Client: The target is a DUF2267 domain-containing protein from Methylocystis: MEALIKRICESIGVDETVARAAVGHVLAFLQRELPNGPVADLIAKLPGSQEAIAAAASTHAEGLGGALEGLGGLIGGAAGDIMSLVGHLGGIGLGMGQMQKLAHEIFAHAEELVGKENVDKIIEAIPALAPFR

The starting nanobody, numbered sequentially along its chain, is: EVQLVESGGGLVQPGGSLRLSCAASGSIDDIYAMAWYRQAPGKGRELVAGIAFGDITAYADSVKGRFTISRDNAKNTLYLQMNSLRPEDTAVYYCAFLVRLSGRPGPTDYWGQGTLVTVSS

Where does it sit?

Consultant: On a largely helical surface of the target, where hydrophobic residues such as Leu68, Leu71, Ile75, Met83, Met96 and Phe132 mix with glycines that leave backbone exposed. All structures and outcomes here are computed rather than measured, with each effect judged from a modelled interface.

Client: We mutate only the nanobody, and compare each mutant with the best so far, the parent. What about F53Y+L98V+R100K?

Consultant: Phe53 in CDR2 lies against target Ile82, Met83, Val86, Met96 and Phe132. In CDR3, Leu98 meets target Leu68 and Arg100 meets Gly95. The predicted effect is positive, making this the parent. Tyr53 keeps Ile82, Met83 and Phe132, Val98 adds Ala67, and Lys100 only grazes the target. The binder's Gly106 gains backbone hydrogen bonds to Gly90 and Gly91, so CDR3 may sit better, though the credit cannot be divided.

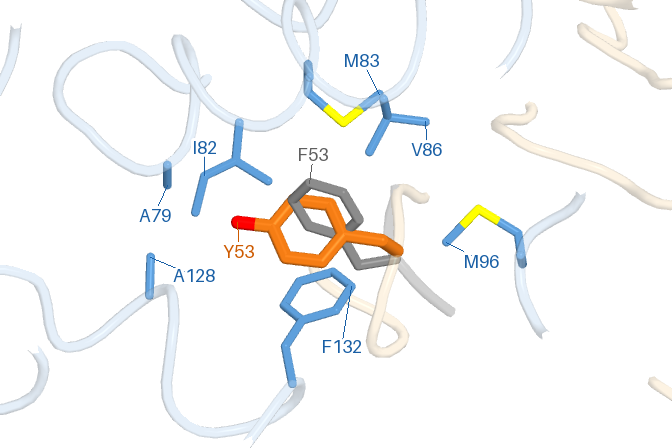
F53Y near target Ile82, Met83 and Phe132, with the old side chain gray, the new orange and target residues blue. In every panel, a dashed line is a polar contact in that particular model; a bond that most other predictions lack is treated as absent in the text.

Client: And G50A+G106Y?

Consultant: Gly50 in CDR2 skims target Leu71, while Gly106 makes those backbone bonds. This mutant comes out behind in the prediction. Ala50 contacts Leu71, and Tyr106 trades the bonds for packing against target residues 91 to 93. Tyr53 also loses Ile82 and Met83, suggesting that added bulk shifts the fit.

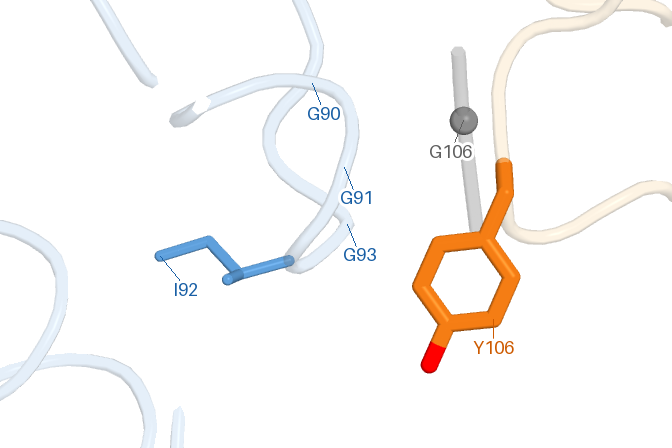
G106Y beside target Gly90, Gly91, Ile92 and Gly93.

Client: What does D30N+M34W+P107Q do?

Consultant: In CDR1, Asp30 hydrogen-bonds to the backbone of target Met96, and Met34 brushes Leu71. Pro107 in CDR3 rests on target Leu68, Gly87 and Gly90. The combination is predicted to destabilize the complex severely. No reliable arrangement emerges, so contacts cannot identify the cause.

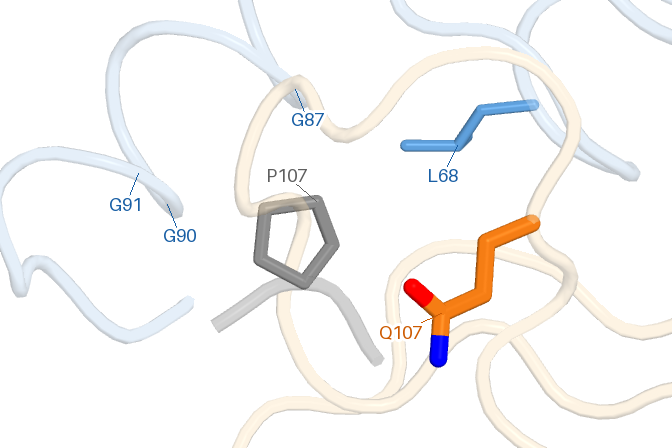
P107Q laid onto the earlier design's pose, near target Leu68, Gly87 and Gly90.

Client: How about I51L+I56L?

Consultant: These CDR2 isoleucines make only glancing contact, Ile51 with target Leu71 and Ile56 with Ile75. The pair is predicted to improve binding and joins the parent. Leu51 has no lasting contact, but Leu56 settles against Ile75, perhaps because branching farther from the backbone suits that hydrophobic neighbor. The binder's Tyr37 and Trp111 also engage target Ala67.

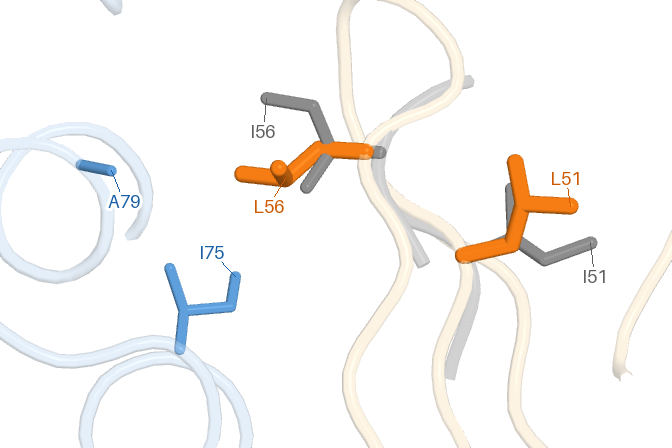
I56L+I51L with target Ile75 and Ala79.

Client: Take A52V+Y53K.

Consultant: Ala52 in CDR2 touches target Met83. In this parent, Tyr53 supplements its packing with a hydrogen bond to the backbone of target Ala79. The predicted effect is strongly negative, and the placement becomes uncertain. Lysine may bring charge into a greasy patch, or valine may crowd Met83.

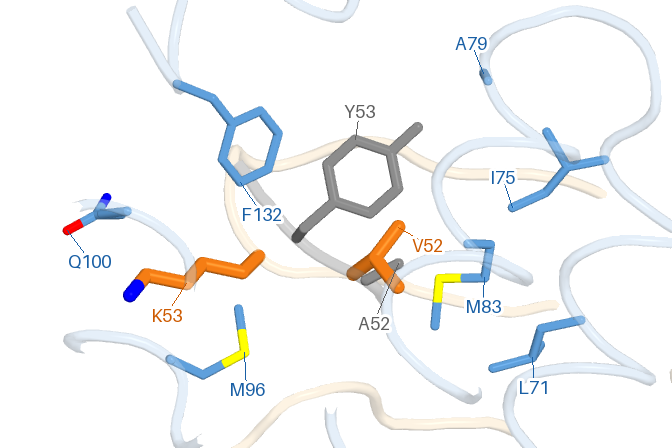
Y53K+A52V near target Ala79, Met83 and Phe132.

Client: What happens with Y32V+Y53R+K100F?

Consultant: Tyr32 in CDR1 spreads across target Val86, Gly90, Gly95, Met96 and Met99, and hydrogen-bonds to the Leu94 backbone. Tyr53 holds its patch, and Lys100 now leans on Leu94. The mutant falls far behind in the prediction, without a dependable model. Removing both rings plausibly strips away much of the hydrophobic contact.

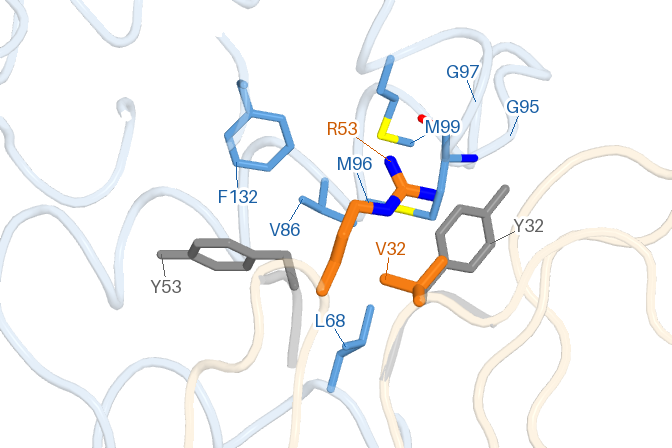
Y32V+Y53R laid onto the earlier design's pose, near target Val86, Met96 and Phe132.

Client: And V98L+P105L+P107S, all in CDR3?

Consultant: Val98 contacts target Ala67 and Leu68, while both prolines hover near Gly90 and Gly91. These mutations are predicted to impair binding greatly. Leu98 retains only Leu68, and Leu105 and Ser107 offer little. Gly106 loses its bond to Gly90, and Tyr53 its bond to Ala79. The prolines may hold the loop in shape despite touching so little.

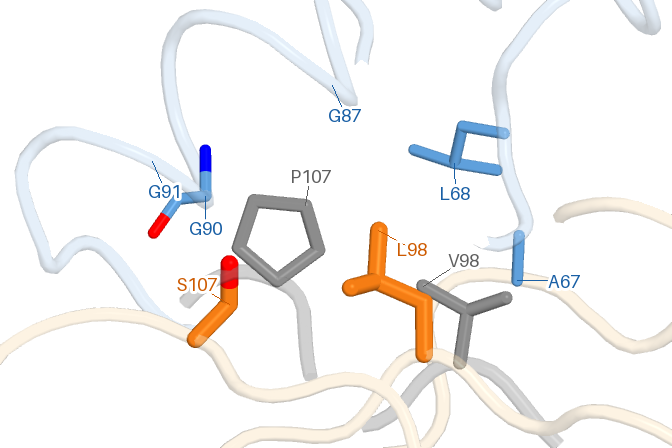
P107S+V98L with target Ala67, Leu68 and Gly90.

Client: What about I31V+G50E+A52F?

Consultant: Ile31 in CDR1 grazes target Met96, Gly50 skims Leu71, and Ala52 touches Met83. The predicted effect is heavily negative. Val31 changes little, Glu50 hydrogen-bonds to target backbone at Gly72, Leu74 and Ile75, and Phe52 adds Leu71 and Ile75. Yet the bonds from Tyr53 to Ala79 and Gly106 to Gly90 vanish, so the new contacts seem to displace more useful ones.

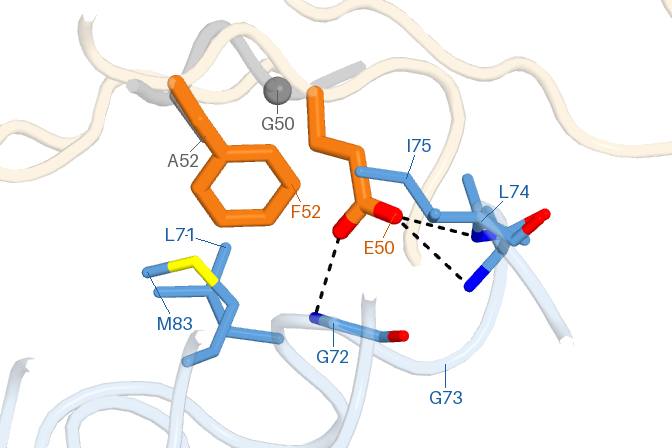
A52F+G50E near target Leu71, Leu74, Ile75 and Met83.

Client: How does Y53N+P107L fare?

Consultant: Tyr53 bridges target Ala79 and the Met83 patch, and Pro107 lightly touches the target's glycines. It comes out far behind in the prediction, with no trustworthy placement. Asparagine can hydrogen-bond but probably lacks tyrosine's reach, and losing proline may loosen CDR3.

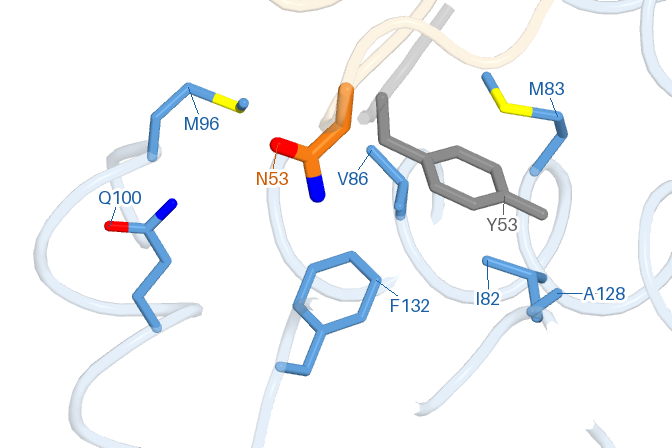
Y53N near target Ile82, Met83 and Phe132.

Client: And D109G alone?

Consultant: Asp109 in CDR3 sits against target Gly66 and Ala67, hydrogen-bonding to the Ala67 backbone. Glycine is predicted to destabilize the complex sharply, leaving the docking unresolved. It removes the side chain and adds flexibility, either of which could undo this anchor.

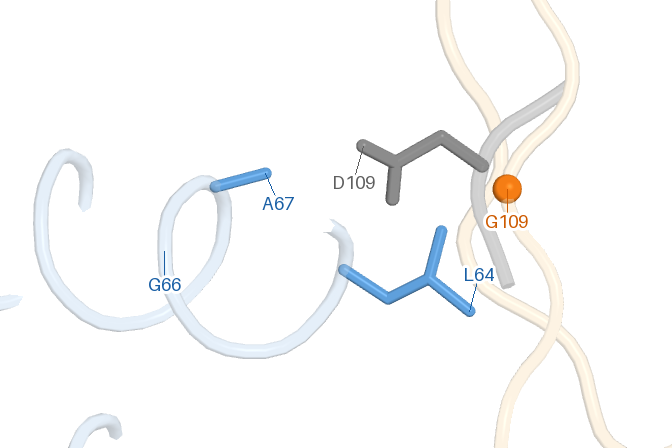
D109G beside target Gly66 and Ala67.

Client: What does G50L do?

Consultant: Gly50 has just its faint contact with target Leu71. The predicted effect is large and negative. Leu50 reaches Leu71 and Ile75, but Leu56 loses Ile75, the binder's Ala58 loses Leu74, and Tyr53 loses its Ala79 bond. As the alanine and glutamate mutants also suggest, there seems to be little room for a side chain here.

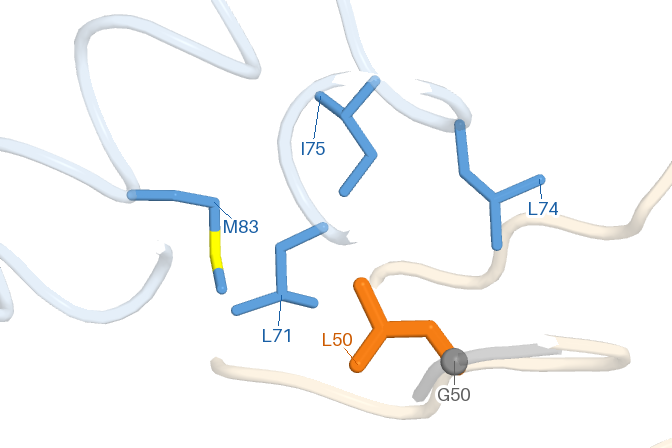
G50L among target Leu71, Leu74 and Ile75.

Client: How about Y59L+P107G?

Consultant: Tyr59 in CDR2 brushes target Leu74, and Pro107 skirts Gly87, Gly90 and Gly91. Predicted binding is badly impaired, and no convincing complex forms. Such light contacts don't explain that, though glycine could make CDR3 too mobile.

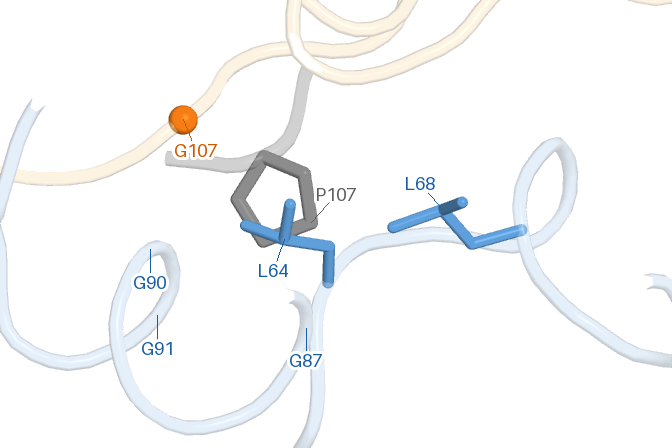
P107G near target Gly87, Gly90 and Gly91.

Client: Take D30Q+I31F+Y53W.

Consultant: Asp30 bonds to target Met96, Ile31 grazes it, and Tyr53 occupies the neighboring patch. This mutant lands far behind in the prediction, its position uncertain. Tryptophan keeps an aromatic ring but may not fit, although the CDR1 mutations could equally be responsible.

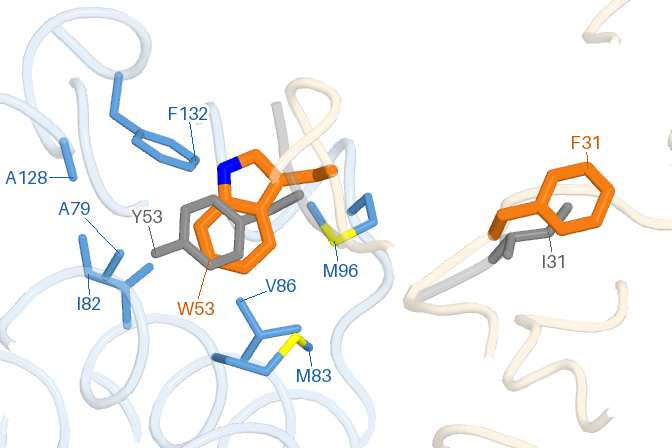
Y53W+I31F near target Met83, Met96 and Phe132.

Client: And Y53I+V98M+P105Q?

Consultant: Tyr53 covers target Ile82, Met83 and Phe132, Val98 meets Ala67 and Leu68, and Pro105 lies loosely by Gly90. The set is predicted to destabilize the complex greatly. With no credible model I can only note that isoleucine lacks both ring and hydroxyl, and that CDR3 changes too.

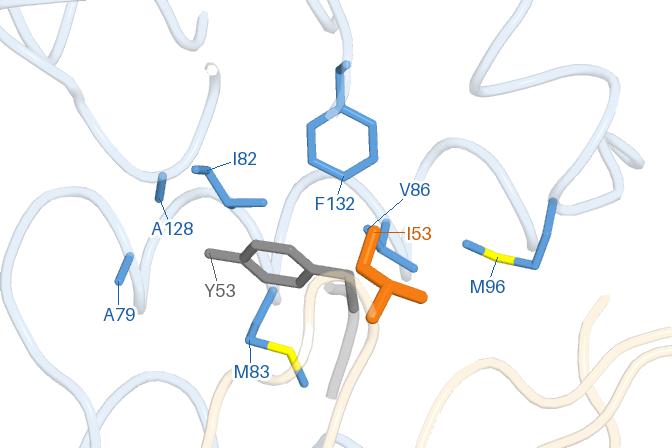
Y53I near target Ala79, Met83 and Phe132.

Client: What about Y32R+Y53M+G106N?

Consultant: Each original residue hydrogen-bonds to target backbone: Tyr32 at Leu94, Tyr53 at Ala79, and Gly106 at Gly90 and Gly91. The predicted effect is severely negative, and the binder finds no definite seat. Disturbing these anchors together is a likely cause.

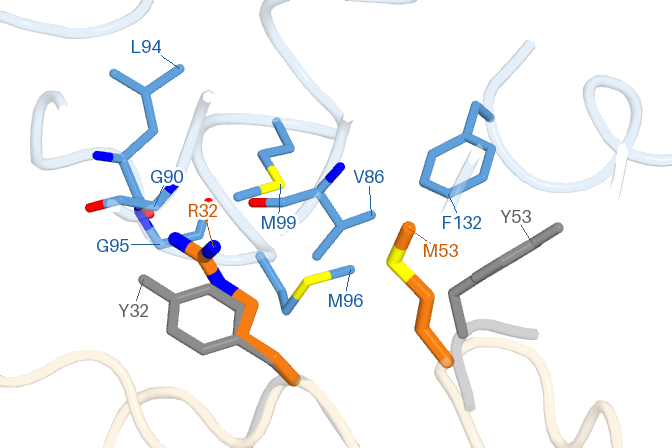
Y32R+Y53M laid onto the earlier design's pose, near target Leu94, Met96 and Phe132.

Client: How does A96V fare?

Consultant: The binder's Ala96, at the base of CDR3, only just reaches target Ala67. Valine is predicted to stabilize the complex and is carried forward. It packs against Ala67, probably filling a small gap. Framework Leu47 regains target Gly70, while Tyr37 and Trp111 release Ala67.

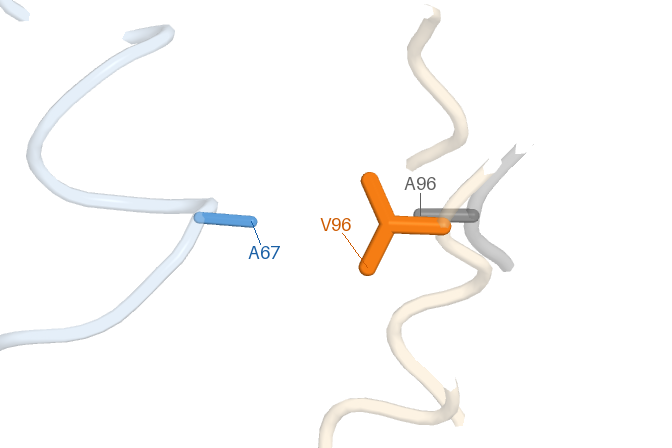
A96V beside target Ala67.

Client: And Y53E?

Consultant: Tyr53 still bonds to target Ala79 and contacts Ile82, Met83 and Phe132. Glutamate comes out far behind in the prediction. It gives up all of those and touches Met96 instead, suggesting that a carboxylate suits this hydrophobic patch poorly.

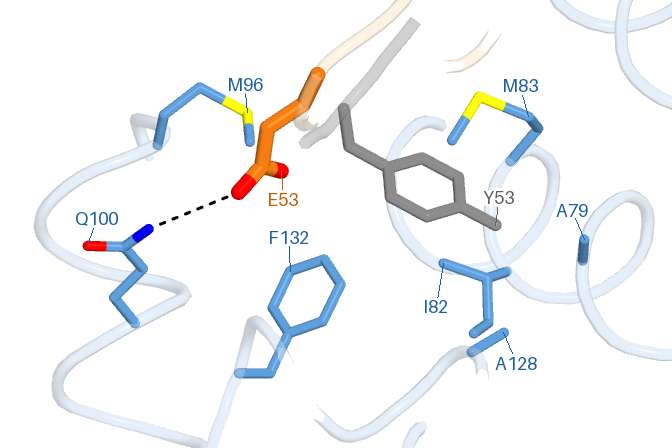
Y53E near target Met83, Met96 and Phe132.

Client: What does Y53F do?

Consultant: It removes only the hydroxyl from that same tyrosine, the group able to bond to target Ala79. The mutation is predicted to impair binding greatly. Phe53 keeps the packing and even adds Val86 and Met96, but the hydrogen bond is gone. In this parent, that bond appears to matter more than broader hydrophobic contact.

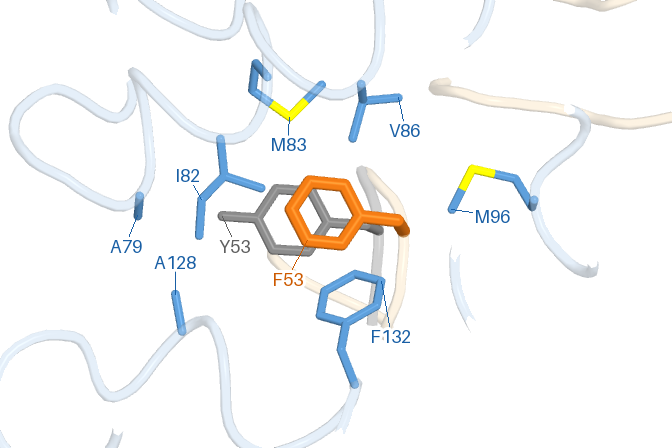
Y53F near target Ala79, Val86, Met96 and Phe132.

Client: Which design is best overall?

Consultant: The one carrying I51L+F53Y+I56L+A96V+L98V+R100K. It comes out far ahead of the start in the prediction, with moderate confidence in its interface. Its sequence is: EVQLVESGGGLVQPGGSLRLSCAASGSIDDIYAMAWYRQAPGKGRELVAGLAYGDLTAYADSVKGRFTISRDNAKNTLYLQMNSLRPEDTAVYYCVFVVKLSGRPGPTDYWGQGTLVTVSS

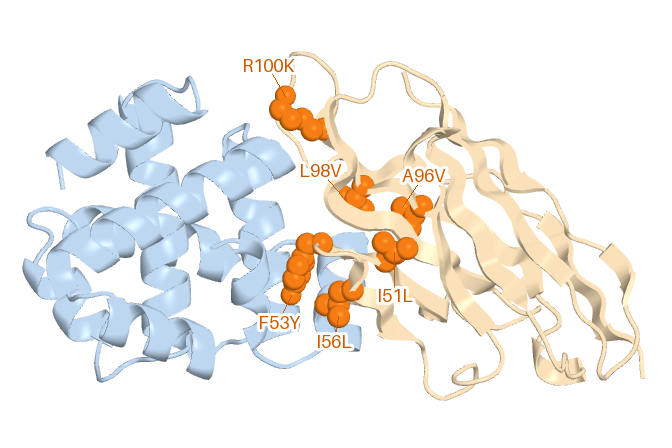
The whole final complex, with the target pale blue, the binder pale orange and side chains that differ from the start as orange spheres.

Client: So what does this target want?

Consultant: The predictions favor close hydrophobic packing pinned by hydrogen bonds to the target's backbone. The clearest preferences on the binder are Tyr53 for the Ala79 and Met83 patch, glycine at 50 beside target Leu71, and Asp109 and a compact Val96 at target Ala67.

With less direct evidence, they favor Asp30 and Tyr32 around target Met96, a small Ala52 by Met83, Leu47 and Leu56 along the Leu71 to Ile75 stretch, Val98 on Leu68, and Pro105, Gly106 and Pro107 shaping the loop against the target's glycines.

They disfavor charge or loss of the hydroxyl at 53, added bulk at 50, and probably replacing the CDR3 prolines. Extra contact tends not to pay when it costs an existing backbone hydrogen bond at Tyr53 or Gly106.